The target is holo-[acyl-carrier-protein] synthase from the Terrabacteria group.

Target sequence: MITGIGVDIVDLARFDRAITRTPKLVPRLFAESERDLPLHSLAARFAAKEAVIKALGRADVVRAIDIEVVSDEHGNPSLHLHGAVAELAAQRGIRHWHLTMTHDAGVACAFVVAETEDAR

Starting nanobody binder, numbered sequentially rather than by an antibody scheme: QLQLVESGGGLVQAGGSLRLSCTASGFSVRMGWFRQGPGKEREFVASIGWLSGNTYYADSVKGRFTISRDNAKNTLYLQMNSLKSEDTAVYYCAARDDIPLLLVERVDYWGKGTRVTVSS

Computed backbone of the complex, before any changes:
Amino acid sequence: MITGIGVDIVDLARFDRAITRTPKLVPRLFAESERDLPLHSLAARFAAKEAVIKALGRADVVRAIDIEVVSDEHGNPSLHLHGAVAELAAQRGIRHWHLTMTHDAGVACAFVVAETEDAR
Amino acid sequence: QLQLVESGGGLVQAGGSLRLSCTASGFSVRMGWFRQGPGKEREFVASIGWLSGNTYYADSVKGRFTISRDNAKNTLYLQMNSLKSEDTAVYYCAARDDIPLLLVERVDYWGKGTRVTVSS
Repeated sequence: MITGIGVDIVDLARFDRAITRTPKLVPRLFAESERDLPLHSLAARFAAKEAVIKALGRADVVRAIDIEVVSDEHGNPSLHLHGAVAELAAQRGIRHWHLTMTHDAGVACAFVVAETEDAR
Repeated sequence: QLQLVESGGGLVQAGGSLRLSCTASGFSVRMGWFRQGPGKEREFVASIGWLSGNTYYADSVKGRFTISRDNAKNTLYLQMNSLKSEDTAVYYCAARDDIPLLLVERVDYWGKGTRVTVSS
């Protein structure tokens, strides 16, 4: 059963200016595995982190760094949750996360679906 | 260090409207408004993603207040409609270099505040 959906869009030029002016944002917001990616990939992952928050709704204790996007050898993304956000997702019975990301027309976009186990 | 400067506070009659502004000296991840009424603790009012544009509102102001941003002017706005006496408070602009911005203890930067008084 779908319990949450989130979408987020990030302006690439604005994102570039923000991390260029405030480089400490990168290690604060991104897991070590994510930090060396190109601008559009970082922006898409930031959109994914925001989309997870939207899918959770009330998520007062979440940190962006604990919402990790991992790509397989074919570039297919998946979400790996850590810390308080992982605990919150487990408390709400969320068993499956679905993620897609894209960039075009100067923006990056991420779309997230959260599912419980029930009603297979 | 990020500097936040609020303006637009004042005296207004119940049922009236007021627009607050906050100019930021740089970039952050989320920005928003908190308020502190007489004899009360500082509480969350509204927030917006500074990179993404996502908005959140406290239940007490939902439907009456609108948060927005002007990227070109690096300025945050709070449009307050249908004002009530319980909206009387000092309103603080706030920013955080992470997601979300909902809790006072997680704010990274505060403005000095602007006073709003709603008369009966």

All structures and binding outcomes here come from computation, not experiment.

Should the binder mutation p.Leu103Thr be considered a predicted gain in binding?

Result: Yes, it gains predicted binding over the start and is carried forward. Both side chains rest against target Asp60, but the smaller, polar threonine may be a better neighbour for that carboxylate.

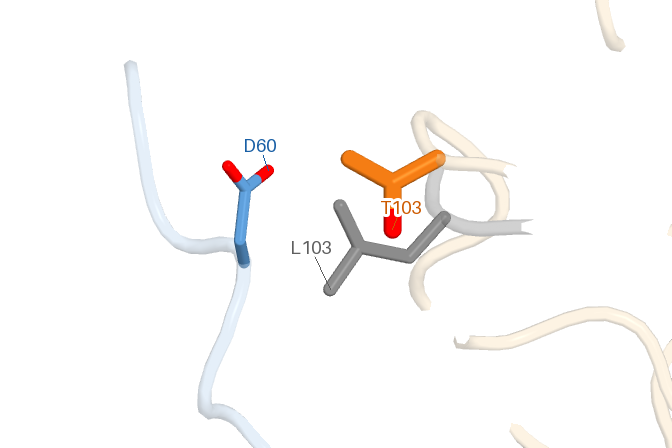
Mutation p.Leu103Thr beside target Asp60, with the old side chain gray, the new one orange and the target blue. Throughout, dashed lines are the polar contacts of just the one model drawn; a bond that most other predictions lack is treated as absent in the text.

Where does p.Asp97Tyr/p.Asp108Ser land relative to the best design so far?

Result: Far below it in predicted binding. Binder Asp97 makes a backbone hydrogen bond to target Arg28, and binder Asp108 forms a salt bridge with it. The mutant cannot be placed reliably, perhaps because that arginine loses both acidic partners.

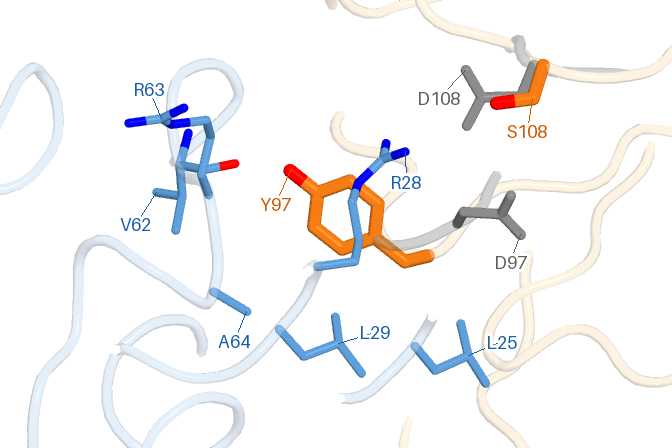
Mutant p.Asp97Tyr/p.Asp108Ser overlaid on the earlier pose, near target Leu25, Arg28 and Arg63.

Could p.Arg30Lys/p.Asp98Leu weaken the interaction with the target?

Result: Yes, it is predicted to weaken it greatly, leaving the binding mode uncertain. Binder Arg30 pairs with target Glu50, and binder Asp98 hydrogen-bonds to the backbone of target Ala64. Lysine keeps the charge, whereas leucine's side chain cannot hydrogen-bond, though either mutation could be responsible.

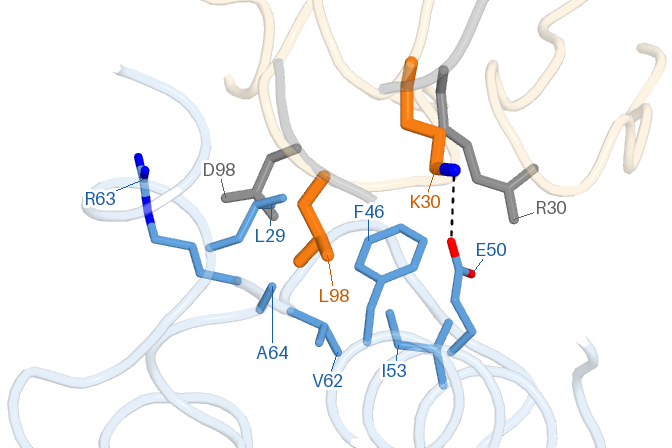
Mutant p.Arg30Lys/p.Asp98Leu with target Glu50, Arg63 and Ala64.

Is p.Phe27His/p.Leu102Arg expected to bind more tightly than the best design so far?

Result: No, predicted binding is essentially unchanged, and neither mutation is kept. Histidine touches target Ala18 and Arg21 just as phenylalanine does. Arginine adds a salt bridge to leucine's contact with target Asp60; the contacts do not explain why no benefit follows.

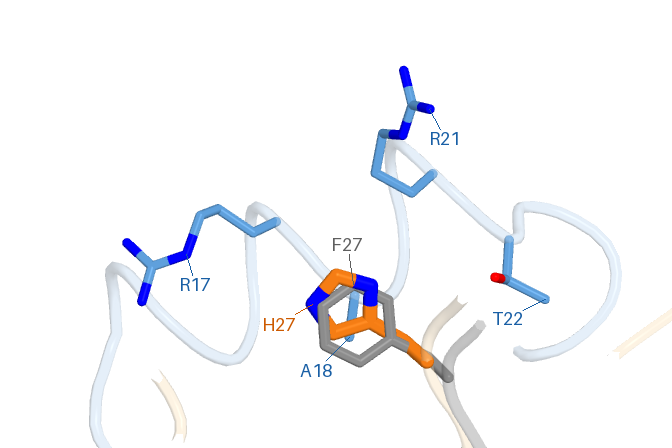
Mutation p.Phe27His beside target Ala18 and Arg21.

Does p.Ser52Asn/p.Ile99Arg help or hurt?

Result: It hurts predicted binding badly, and no dependable complex emerges. Binder Ser52 hydrogen-bonds to target Glu50, while binder Ile99 nestles among target Phe46, Lys49, Glu50, Ile53 and Ala64. A long, charged arginine probably suits this partly hydrophobic patch poorly, although asparagine may contribute.

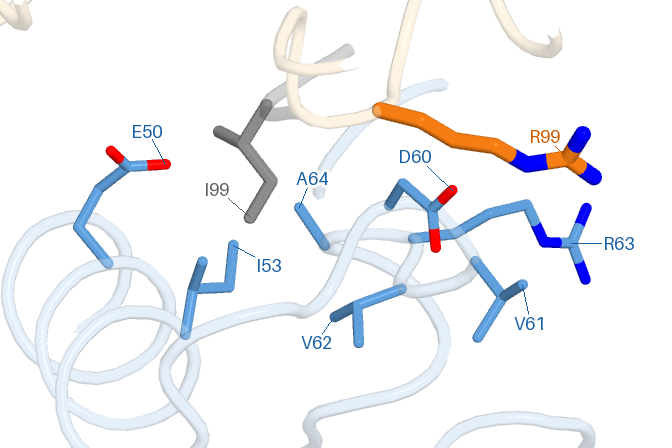
Mutation p.Ile99Arg near target Glu50, Ile53 and Ala64.

Compared with the best design so far, does p.Asn54Ser/p.Ile99Leu improve binding?

Result: Yes, predicted binding improves, and both mutations are kept. Serine preserves asparagine's hydrogen bonds to target Asp8 and Lys54, and leucine occupies the same patch as isoleucine. Binder Ser52 gains a hydrogen bond to target Asp8, and binder Leu102 meets target Arg58. The fit may be subtly better, but neither mutation can be credited alone.

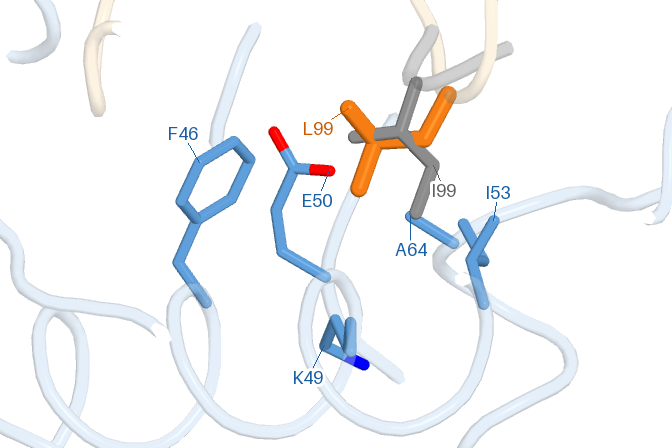
Mutation p.Ile99Leu among target Phe46, Ile53 and Ala64.

Should p.Leu51Phe/p.Pro100Lys be considered a gain-of-binding mutant?

Result: No, it suffers a large predicted loss. Phenylalanine extends leucine's contacts with target Phe15 and Phe46 to Val10, Arg14 and Ala18. Lysine, like proline, touches target Ile53, but trades target Asp60 for hydrogen bonds to the target backbone at Gly57 and Ala59. Meanwhile, binder Ser54 loses its hydrogen bonds to target Asp8 and Lys54, as does binder Tyr57 with target Arg58. Added bulk or lost proline rigidity may shift the binder.

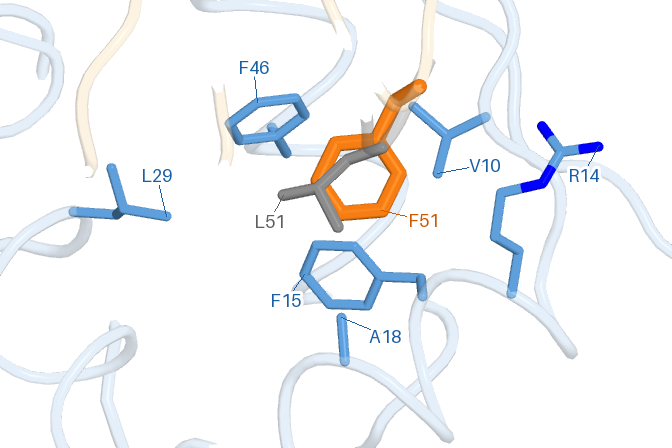
Mutation p.Leu51Phe among target Val10, Phe15 and Phe46.

Where does p.Ser52Arg/p.Asp108Tyr stand against the best design so far?

Result: Far below it in the predictions, with no trustworthy placement. Binder Ser52 hydrogen-bonds to target Asp8 and Glu50, and binder Asp108 pairs with target Arg28. Arginine may be too large for serine's site despite its complementary charge, and tyrosine cannot form the salt bridge.

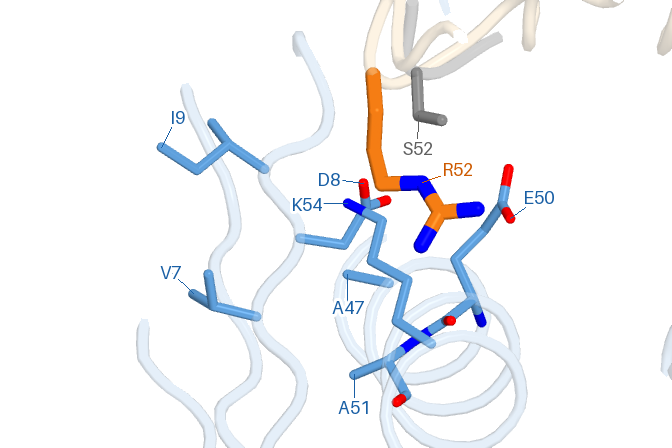
Mutation p.Ser52Arg overlaid on the earlier pose, near target Asp8, Glu50 and Lys54.

Could p.Leu51Trp/p.Pro100Met weaken the interaction?

Result: Yes, a severe weakening is predicted. Binder Leu51 lies against target Phe15 and Phe46, and binder Pro100 against target Ile53 and Asp60. The mutant's contacts are uncertain, but an oversized ring, a looser loop or both could explain the loss.

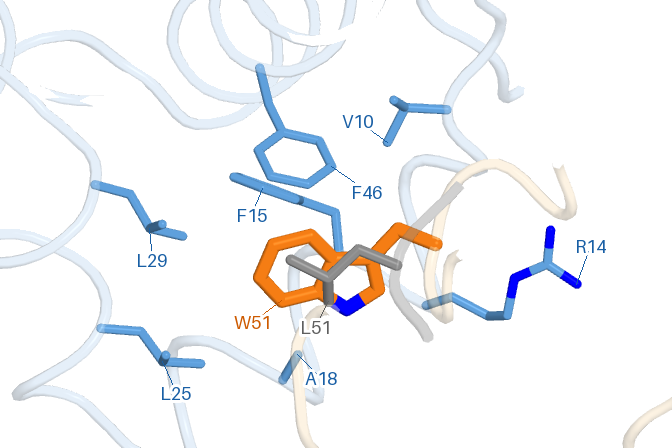
Mutation p.Leu51Trp near target Phe15, Ala18 and Phe46.

Is p.Trp50Met/p.Leu51Ile expected to bind more tightly than the best design so far?

Result: Yes, tighter binding is predicted, and both mutations are carried forward. Binder residue 50 only grazes target Arg14, before and after. Binder Ile51 retains contact with target Phe15 and Phe46, adding target Ala18 and a backbone hydrogen bond to target Arg14. Binder Thr103 gains a hydrogen bond to target Asp60, though some contacts disappear, including binder Ser54's bond to target Asp8. Isoleucine's branching may fit this hydrophobic surface better, but its effect is not isolated.

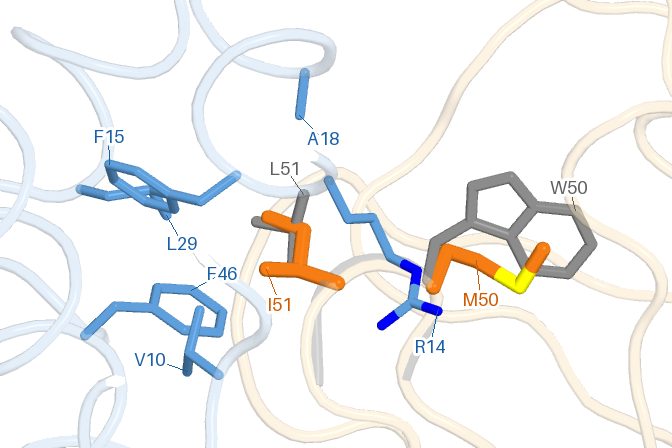
Mutant p.Trp50Met/p.Leu51Ile with target Arg14, Phe15, Ala18 and Phe46.

Does p.Ile51Tyr/p.Asp98Tyr help or hurt?

Result: It hurts sharply in the model, which finds no convincing arrangement. One tyrosine may crowd isoleucine's site beside target Phe15 and Phe46, while the other removes the carboxylate that bonds to the backbone of target Ala64.

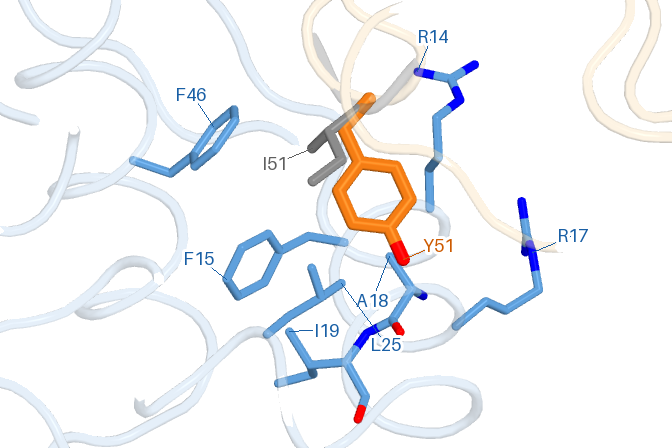
Mutation p.Ile51Tyr overlaid on the earlier pose, near target Phe15, Ala18 and Phe46.

Compared with the best design so far, does p.Asp98Met/p.Leu99Arg improve binding?

Result: No, predicted binding declines steeply, and the new contacts cannot be assigned. Methionine is a poor substitute for aspartate in the hydrogen bond to target Ala64. Arginine brings charge where leucine meets target Phe46 and Ile53. Either mismatch could be costly.

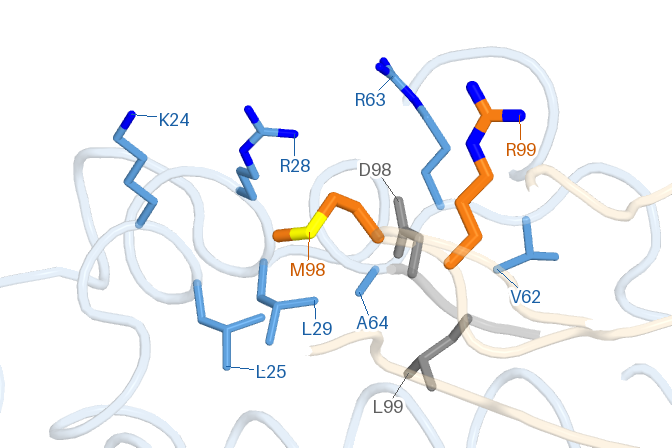
Mutant p.Asp98Met/p.Leu99Arg near target Arg28, Arg63 and Ala64.

Should p.Tyr56Gly/p.Asp98Ile count as a gain-of-binding mutant?

Result: No, it loses heavily in predicted binding and has no reliable pose. Binder Tyr56 only brushes target Ile53 and Lys54, so suspicion falls on removing binder Asp98 and its hydrogen bond to target Ala64. Glycine could also destabilize the nanobody locally.

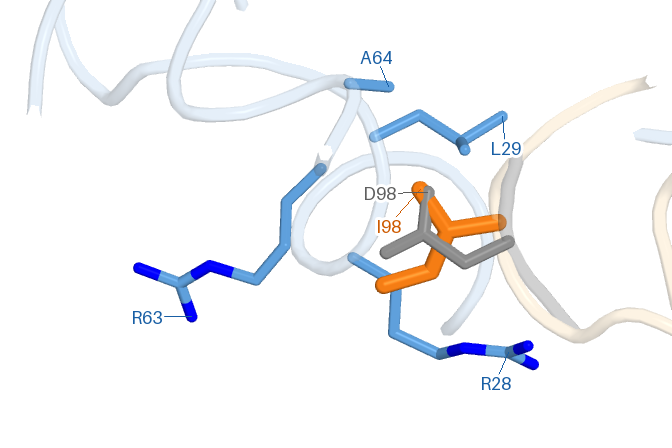
Mutation p.Asp98Ile near target Arg28, Arg63 and Ala64.

Where does p.Leu99Phe land relative to the best design so far?

Result: Below it in predicted binding, so leucine stays. Phenylalanine keeps the contacts with target Phe46, Glu50, Ile53 and Ala64 and adds target Lys49, but binder Ser52 loses its hydrogen bond to target Asp8. The patch seems to prefer a compact aliphatic side chain to a ring.

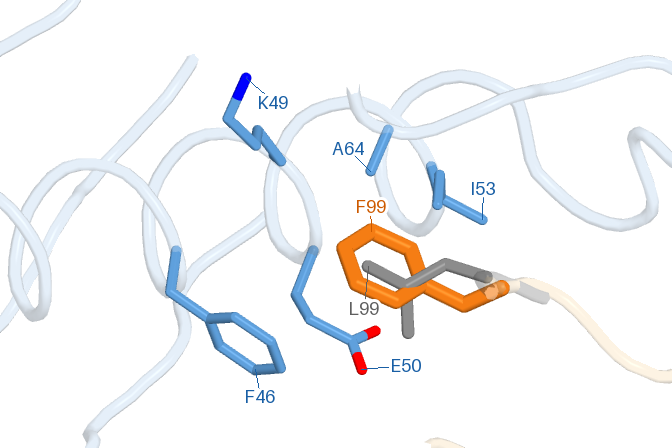
Mutation p.Leu99Phe among target Phe46, Lys49 and Ile53.

Could p.Ser54Asn/p.Leu102Met weaken the interaction?

Result: Unlikely; predicted binding stays similar, and the pair is not adopted. Serine by now only skims target Asp8, Glu50 and Lys54, whereas asparagine hydrogen-bonds to each. Methionine swaps leucine's contact with target Arg58 for target Asp60. The new bonds may merely repay the cost of displacing water.

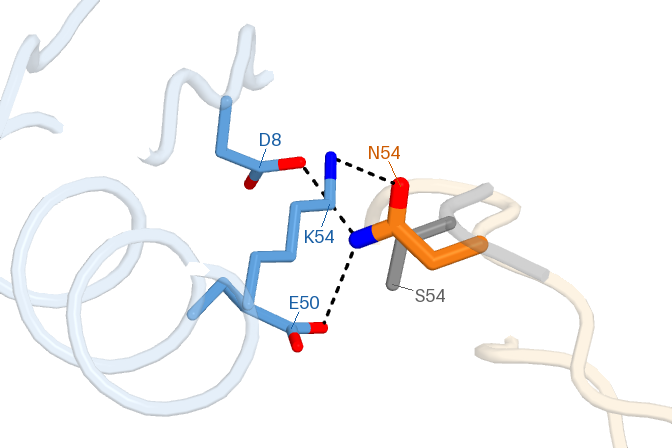
Mutation p.Ser54Asn beside target Asp8, Glu50 and Lys54.

Is p.Ser54Gly/p.Asp97Gly expected to bind more tightly than the best design so far?

Result: No, computed binding is about the same, and neither mutation is kept. Binder Gly54 gives up only serine's marginal contacts. Binder Gly97 replaces aspartate's salt bridge to target Arg28 with a backbone hydrogen bond, and binder Asp59 loses its bridge to target Arg58. Binder Asp108 now pairs with target Arg28, which may compensate.

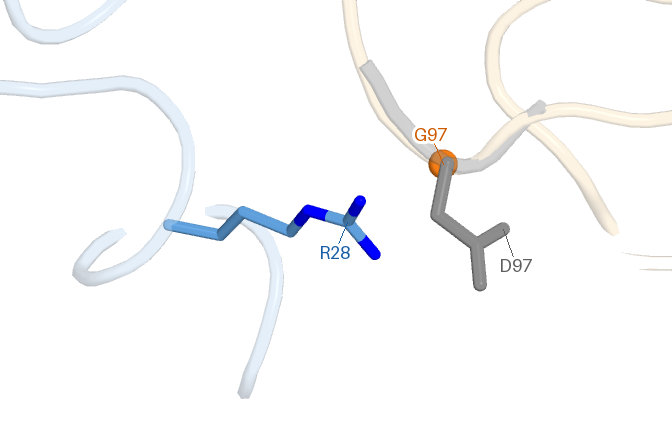
Mutation p.Asp97Gly beside target Arg28.

The best design overall is p.Trp50Met/p.Leu51Ile/p.Asn54Ser/p.Ile99Leu/p.Leu103Thr. It has a confidently modelled interface and is predicted to bind far better than the start.

Final sequence: QLQLVESGGGLVQAGGSLRLSCTASGFSVRMGWFRQGPGKEREFVASIGMISGSTYYADSVKGRFTISRDNAKNTLYLQMNSLKSEDTAVYYCAARDDLPLLTVERVDYWGKGTRVTVSS

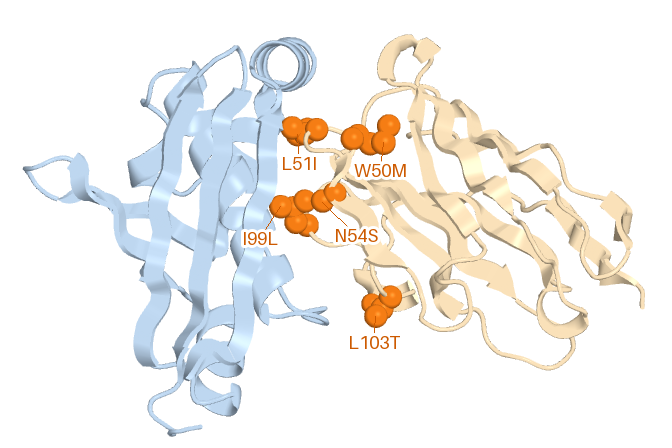
The final complex, with the target pale blue, the binder pale orange and side chains that differ from the start as orange spheres.

The predictions favor medium-sized, branched hydrophobic side chains at two anchors: binder Ile51 against target Phe15, Ala18 and Phe46, and binder Leu99 against target Phe46, Ile53 and Ala64. Around these they favor matched polar groups: binder Arg30 and the small Ser52 at target Glu50, binder Asp98 at the backbone of target Ala64, binder Thr103 at target Asp60, and an acid at binder position 97 or 108 for target Arg28. Binder positions 27, 54 and 102 appear more tolerant.

Extra contacts alone do not ensure better predicted binding. In the binder, the predictions argue against aromatic rings at 51 or 99, arginine at 52 or 99, replacing Asp98 or Pro100, and removing both Asp97 and Asp108. Except for phenylalanine at 99, these warnings rest on paired mutations, so individual blame remains an inference.